The binder covers a surface of Prohormone-4 made of loops near the N-terminus, rich in proline and cysteine, together with parts of the neighboring helices. It is a 91-residue minibinder with three helices. All structures and binding effects described here are computed, and none has been measured.

Target sequence: ACHPYEPFKCPGDGICISIQYLCDGAPDCQDGYDEDSRLCTAAKRPPVEETASFLQSLLASHGPNYLEKLFGTKARDTLKPLGGVEKVAIALSESQTIEDFGAALHLMRSDLEHLRSVFMAVENGDLGMLKSIGIKDSELGDVKFFLEKLVKTGFLD

Starting binder, the initial baseline: HPPPSPRERALNKFFDRVYYIATQKGVSEATLYMIIRYYLFMRFALREVEAGGEDAEEARRSLKSFLRNMAPIARRIAPGDPEVEEFLRRQ

In silico complex, binder last:
């Protein structure tokens, strides 16, 4: 068992470390879990639970095709077979770039380019783009907030 | 990397304490992962606040929001814990 001051047990080797060494730029776990790229990319983004809640709120406001309004018509069916909202939220949290996101969810290139244009509009402060694809005024702030967090952490790189 | 600020050291101790107690109670691995995610995001936000750049005000709002969400989680895991309560009161 780990001591109170070093409570995190590395999954691969069982070494105990303080949680402060997670994603600190130097591997402390033998298997490198403390510097895992998915974990450390996700660290700069809202937790998966809040992202999933945001997506569920869009679904409730816009009906079952809400992701289609953001990602294009072809992305809808791909997201459904892949576990829907929870899987998308995990992929948004853990994928370093939009290309990695598209690979994780097996999105078509046309859907990725549509999605890229939506993120670019958010980066430029163009709320009119979000309105033009049918996002309700009551959701614009939340959509902007979540998409901006992805942009600021390198999603469009 | 520069050494952690006093606020970051306090955050580190708070999350080590919460995580330790969670492991002693045998909470799910999903809950342990959630605690890690809140720590990492809040540490990132705190560092942005302390850097004072263009994103500092947004980072301050995010830190406050996620601390508000983390407080009841920490209290459920460690009810009445003096170290947990002291950290939360100072925020």

The first mutant is D16F, in helix 1. The binder's D16 rests against target P7, S18 and I19, hydrogen bonding to S18 and the I19 backbone. The mutation is predicted to be harmful, and the baseline stands. Phenylalanine touches target I19 and Q20 but can form neither hydrogen bond, and its bulk may also disturb neighboring contacts.

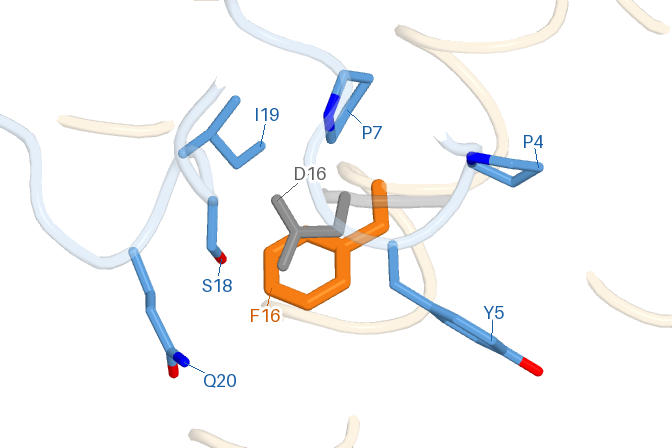
D16F near target P7, S18, I19 and Q20, with the old side chain gray, the new one orange and target residues blue. Dashes in these pictures mark polar contacts in a single prediction; only those that persist from model to model count as bonds in the text.

Y38L replaces a helix 2 tyrosine that lies against target P47. This mutant is superior by the score and becomes the baseline. Leucine has no stable contact with the target. Elsewhere, binder F41 gains target A43, while binder Y33 and R37 lose hydrogen bonds to target E94 and S93. These contacts do not explain the gain.

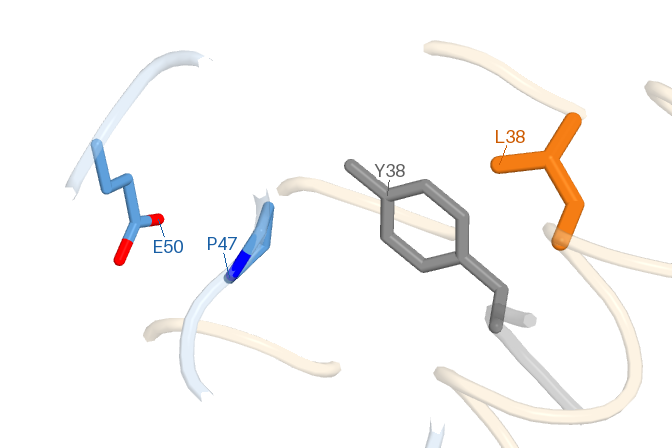
Y38L beside target P47 and E50.

I36V shortens a helix 2 side chain that meets target F8 and L22. It is predicted to be harmless but brings no gain, so I36 stays. Valine reaches both partners, suggesting that this hydrophobic patch can spare a carbon.

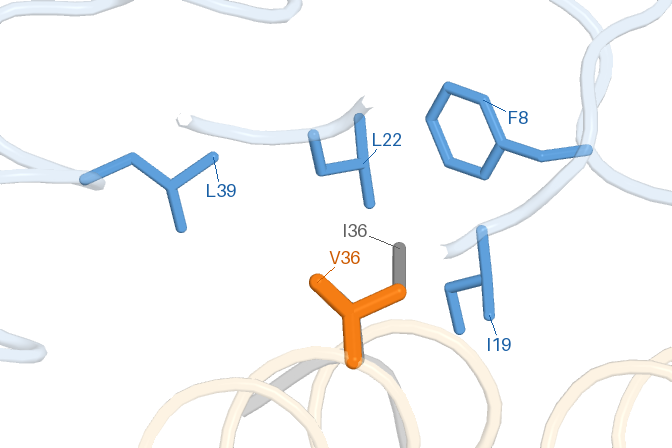
I36V with target F8, I19, L22 and L39.

One turn along, L40W changes a leucine nestled among target L22, C23, L39 and A43. The mutation is predicted to destabilize the complex severely and is dropped. Tryptophan touches only target A43 and K44, the binder shifts, and its I36 loses target F8. The indole is probably too large for the space that leucine fills.

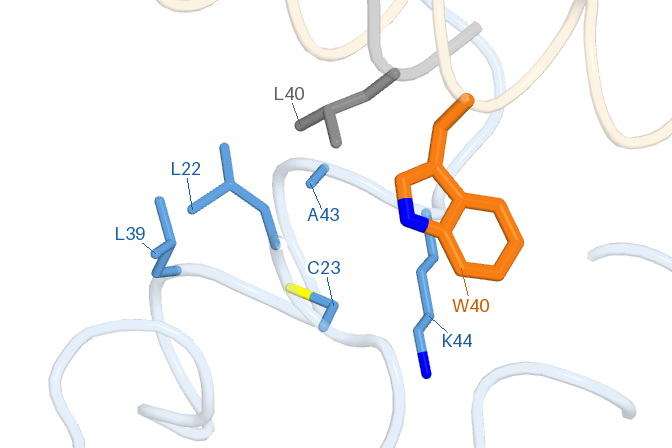
L40W among target L22, C23, L39, A43 and K44.

Y20V removes a helix 1 ring that leans on target H3, P4 and P7. The change is predicted to be neutral, leaving the baseline as it is. Valine gives up H3 but keeps both prolines, so the histidine contact seems to matter little.

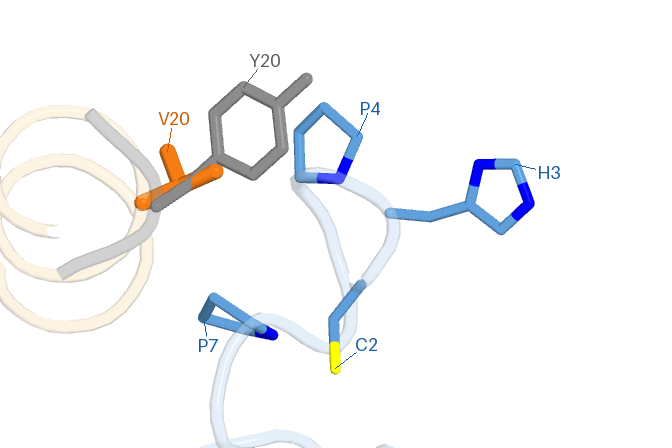
Y20V facing target C2, H3, P4 and P7.

Y20W puts a larger ring where tyrosine meets those same target residues. The score is about level, and tyrosine is retained. Tryptophan also touches H3, P4 and P7, its extra surface apparently finding nothing more to cover.

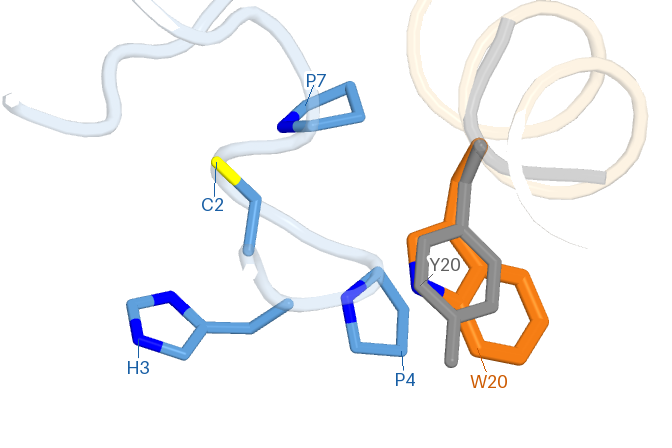
Y20W facing target C2, H3, P4 and P7.

Y20N exchanges the ring on target H3, P4 and P7 for a small amide. It is predicted to be tolerated, without displacing the baseline. Asparagine still contacts both prolines, and the position appears fairly indifferent to size and polarity.

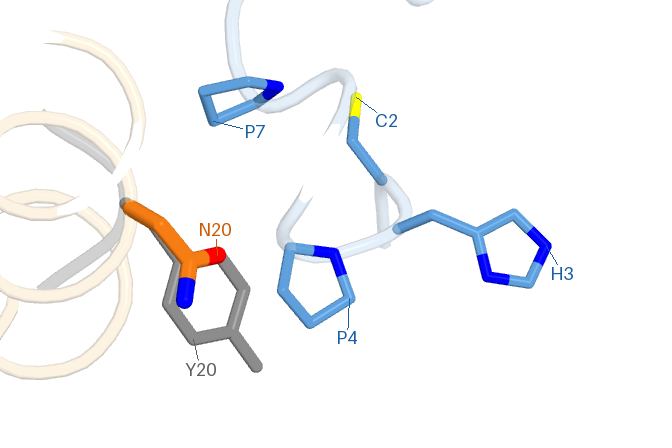
Y20N alongside target C2, H3, P4 and P7.

N12L alters a helix 1 asparagine that sits against target Q20. The mutation is predicted to be highly damaging, so N12 remains. Leucine touches target I19 and Q20, binder D16 loses its packing against target S18, and contacts change along the other helices. A branched, nonpolar side chain may unsettle this polar region, though the contacts hardly account for so large a penalty.

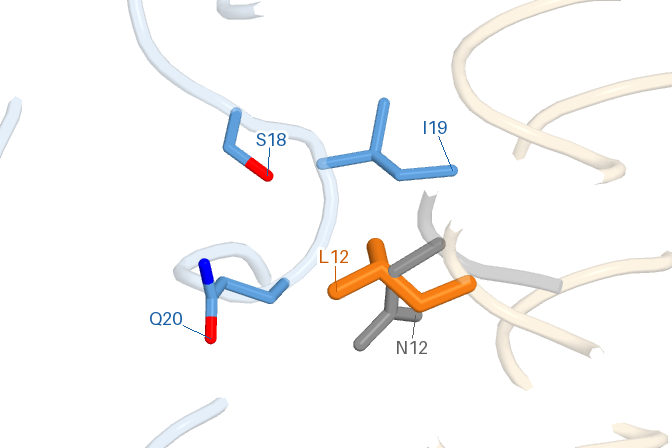
N12L near target S18, I19 and Q20.

Y19I, also in helix 1, replaces a tyrosine lying on target P7 and F8. Little change in stability is predicted, and the baseline holds. The new isoleucine contacts target P7 and I19, plausibly trading one hydrophobic partner for another.

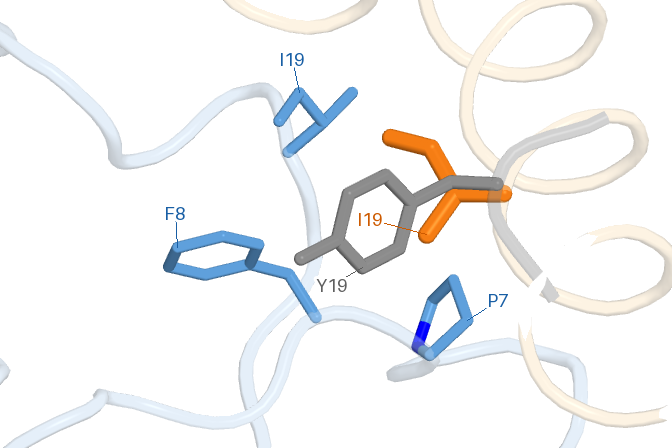
Binder mutation Y19I with target P7, F8 and I19.

N12Y returns to the asparagine beside target Q20. This substitution is predicted to be harmless, with no advantage to carry forward. Tyrosine both touches Q20 and hydrogen bonds to it. Set against leucine, it suggests that a polar group matters more here than size.

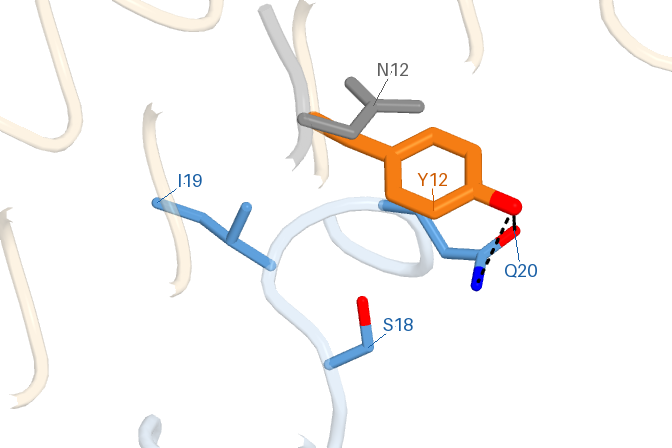
N12Y near target S18, I19 and Q20.

L38Y+F44Y+S62F+F66M spans helices 2 and 3. In the baseline, L38 and S62 have no consistent partners, F44 touches target K44, and F66 touches target P47. The combination is predicted to be advantageous, and all four mutations enter the baseline.

The restored Y38 lies against target P47, E49 and E50, hydrogen bonding to E50. Binder Y44 spans target K44 and K149, F62 reaches target F54, D142 and F145, and M66 meets target E50. Wider coverage of the target's helices is a likely reason, but no single mutation can take the credit. Since leucine was favored at binder position 38 earlier, the preference there may depend on its neighbors.

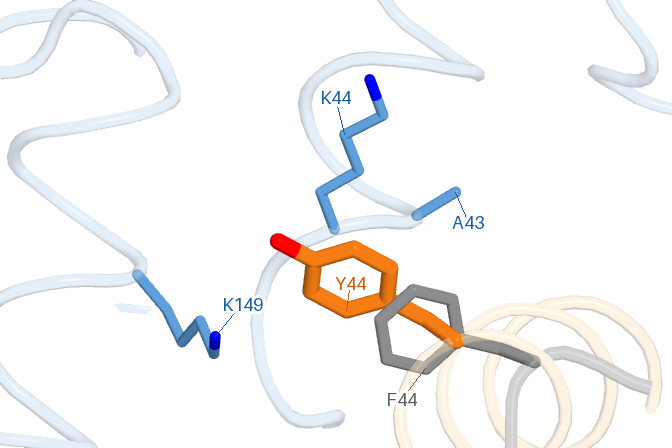
F44Y with target A43, K44 and K149.

D16V replaces the aspartate that contacts target P7 and hydrogen bonds to S18 and the I19 backbone. It is predicted to be neutral and is not kept. Valine loses those bonds but packs against target Y5, P7 and I19, while binder I36 gains target I19. Compact hydrophobic packing may compensate, which suggests that the earlier phenylalanine suffered partly from its shape, albeit on a different baseline.

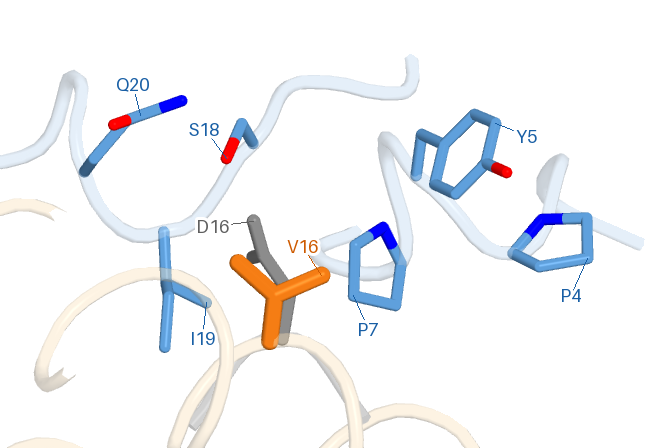
D16V near target Y5, P7, S18 and I19.

Next is I36Q+L40A+E48N+E54R. Binder I36 contacts target F8 and L22, and L40 contacts target L22, C23, L39 and A43. Binder E48 forms a salt bridge with target K149, while E54, in a loop, has no regular partner. The mutant is far inferior by the score and is discarded. Its placement on the target is too uncertain to describe new contacts. Stripping hydrophobic bulk from helix 2 is a plausible cause, but cannot be separated from the charge changes.

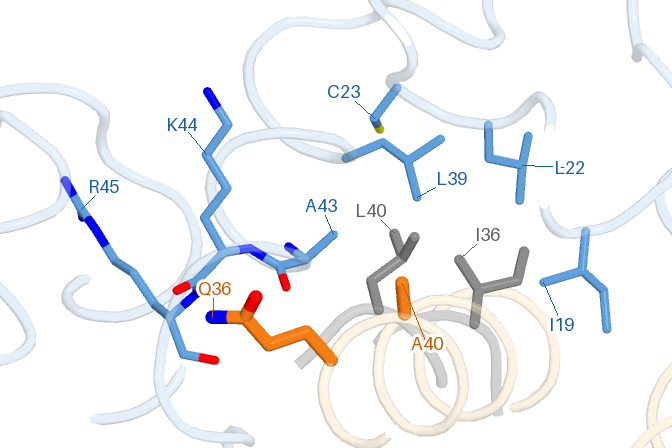
L40A and I36Q with target residues including L22, C23, L39 and A43.

D16N+F41Y+D55G+M66A involves all three helices. Binder D16 sits on target P7, S18 and I19, and F41 runs along target K44 through P47 and touches K149. Binder D55 meets target F145 near the like-charged E148, and M66 meets target E50. Together the mutations are predicted to be tolerated, and the baseline is unchanged.

Asparagine preserves the aspartate's hydrogen bonds, and Y41 covers target R45 through P47 plus E50. Binder G55 only grazes target F145, while A66 touches target E50 and bonds to it through its own backbone. Relief of charge repulsion may offset lost packing, or each effect may simply be small.

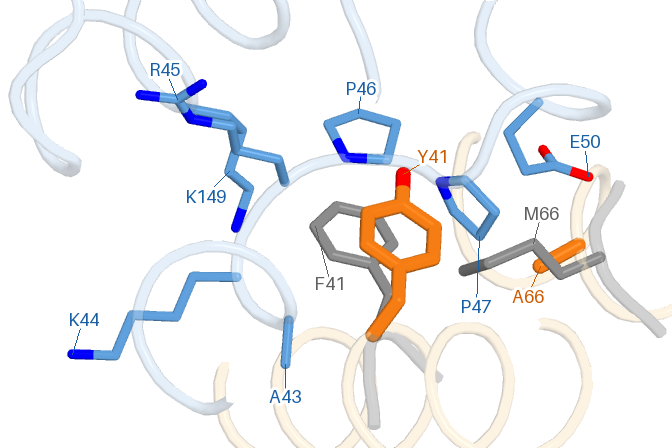
F41Y and M66A with target K44 through P47, E50 and K149.

M66E places a carboxylate where the helix 3 methionine rests on target E50. It is predicted to destabilize the complex, so M66 stays. The glutamate lies close to E50, and binder R37 and Y38 lose some nearby contacts. Repulsion is the likely cause, consistent with uncharged phenylalanine, methionine and alanine being accommodated in other variants.

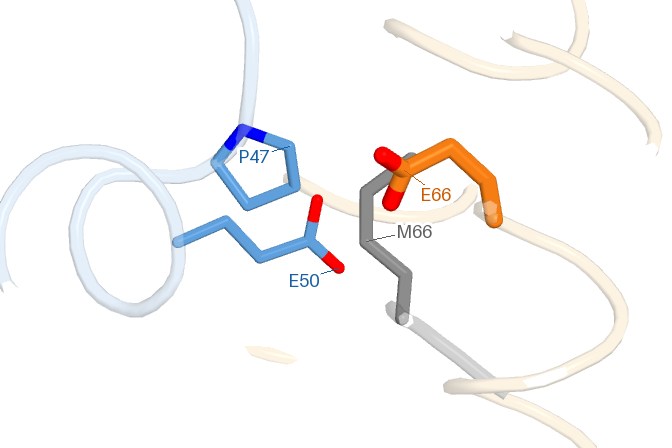
M66E beside target P47 and E50.

F62M changes the helix 3 ring that contacts target F54, D142 and F145. The mutation is predicted to be helpful and joins the baseline. Methionine keeps target F145 and exchanges the other partners for E50 and F146. Its flexible chain may fit against the adjacent phenylalanines better than a rigid ring does.

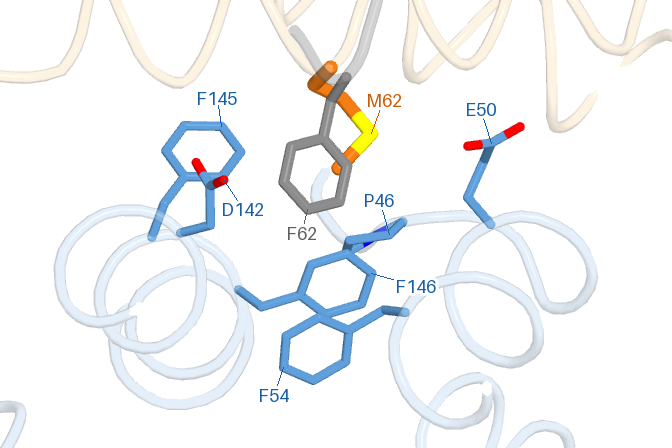
F62M among target E50, F54, D142, F145 and F146.

This mutant is the best design overall, far superior to the start by the score, with a confidently predicted interface. Its net change is F44Y+S62M+F66M, since position 38 has returned to tyrosine.

Final sequence: HPPPSPRERALNKFFDRVYYIATQKGVSEATLYMIIRYYLFMRYALREVEAGGEDAEEARRMLKSMLRNMAPIARRIAPGDPEVEEFLRRQ

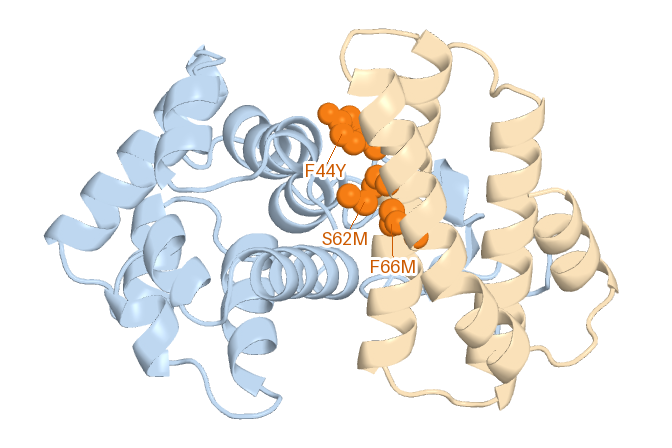
The final complex, with the target pale blue, the binder pale orange and side chains that differ from the start as orange spheres.

The predictions favor a binder centered on helix 2, with leucine at position 40 and a branched hydrophobic residue at 36 covering the patch around target L22. Around them, binder R37 and R43 hydrogen bond to the target backbone, although neither is varied here. Rings at binder positions 38, 41 and 44 line the target stretch from K44 to E50, and binder E48 pairs with target K149. On helix 3, the favored choices are methionine at 62, against target F145 and F146, and an uncharged residue at 66.

Helix 1 allows more freedom. Position 20 accepts varied side chains, 19 takes tyrosine or isoleucine, 16 suits a compact residue that either hydrogen bonds or packs, and 12 appears to prefer a polar group facing target Q20. The predictions argue against leucine at 12, large rings at 16 or 40, a negative charge at 66, and the combined loss of hydrophobic packing at 36 and 40 and of the acidic residues at 48 and 54.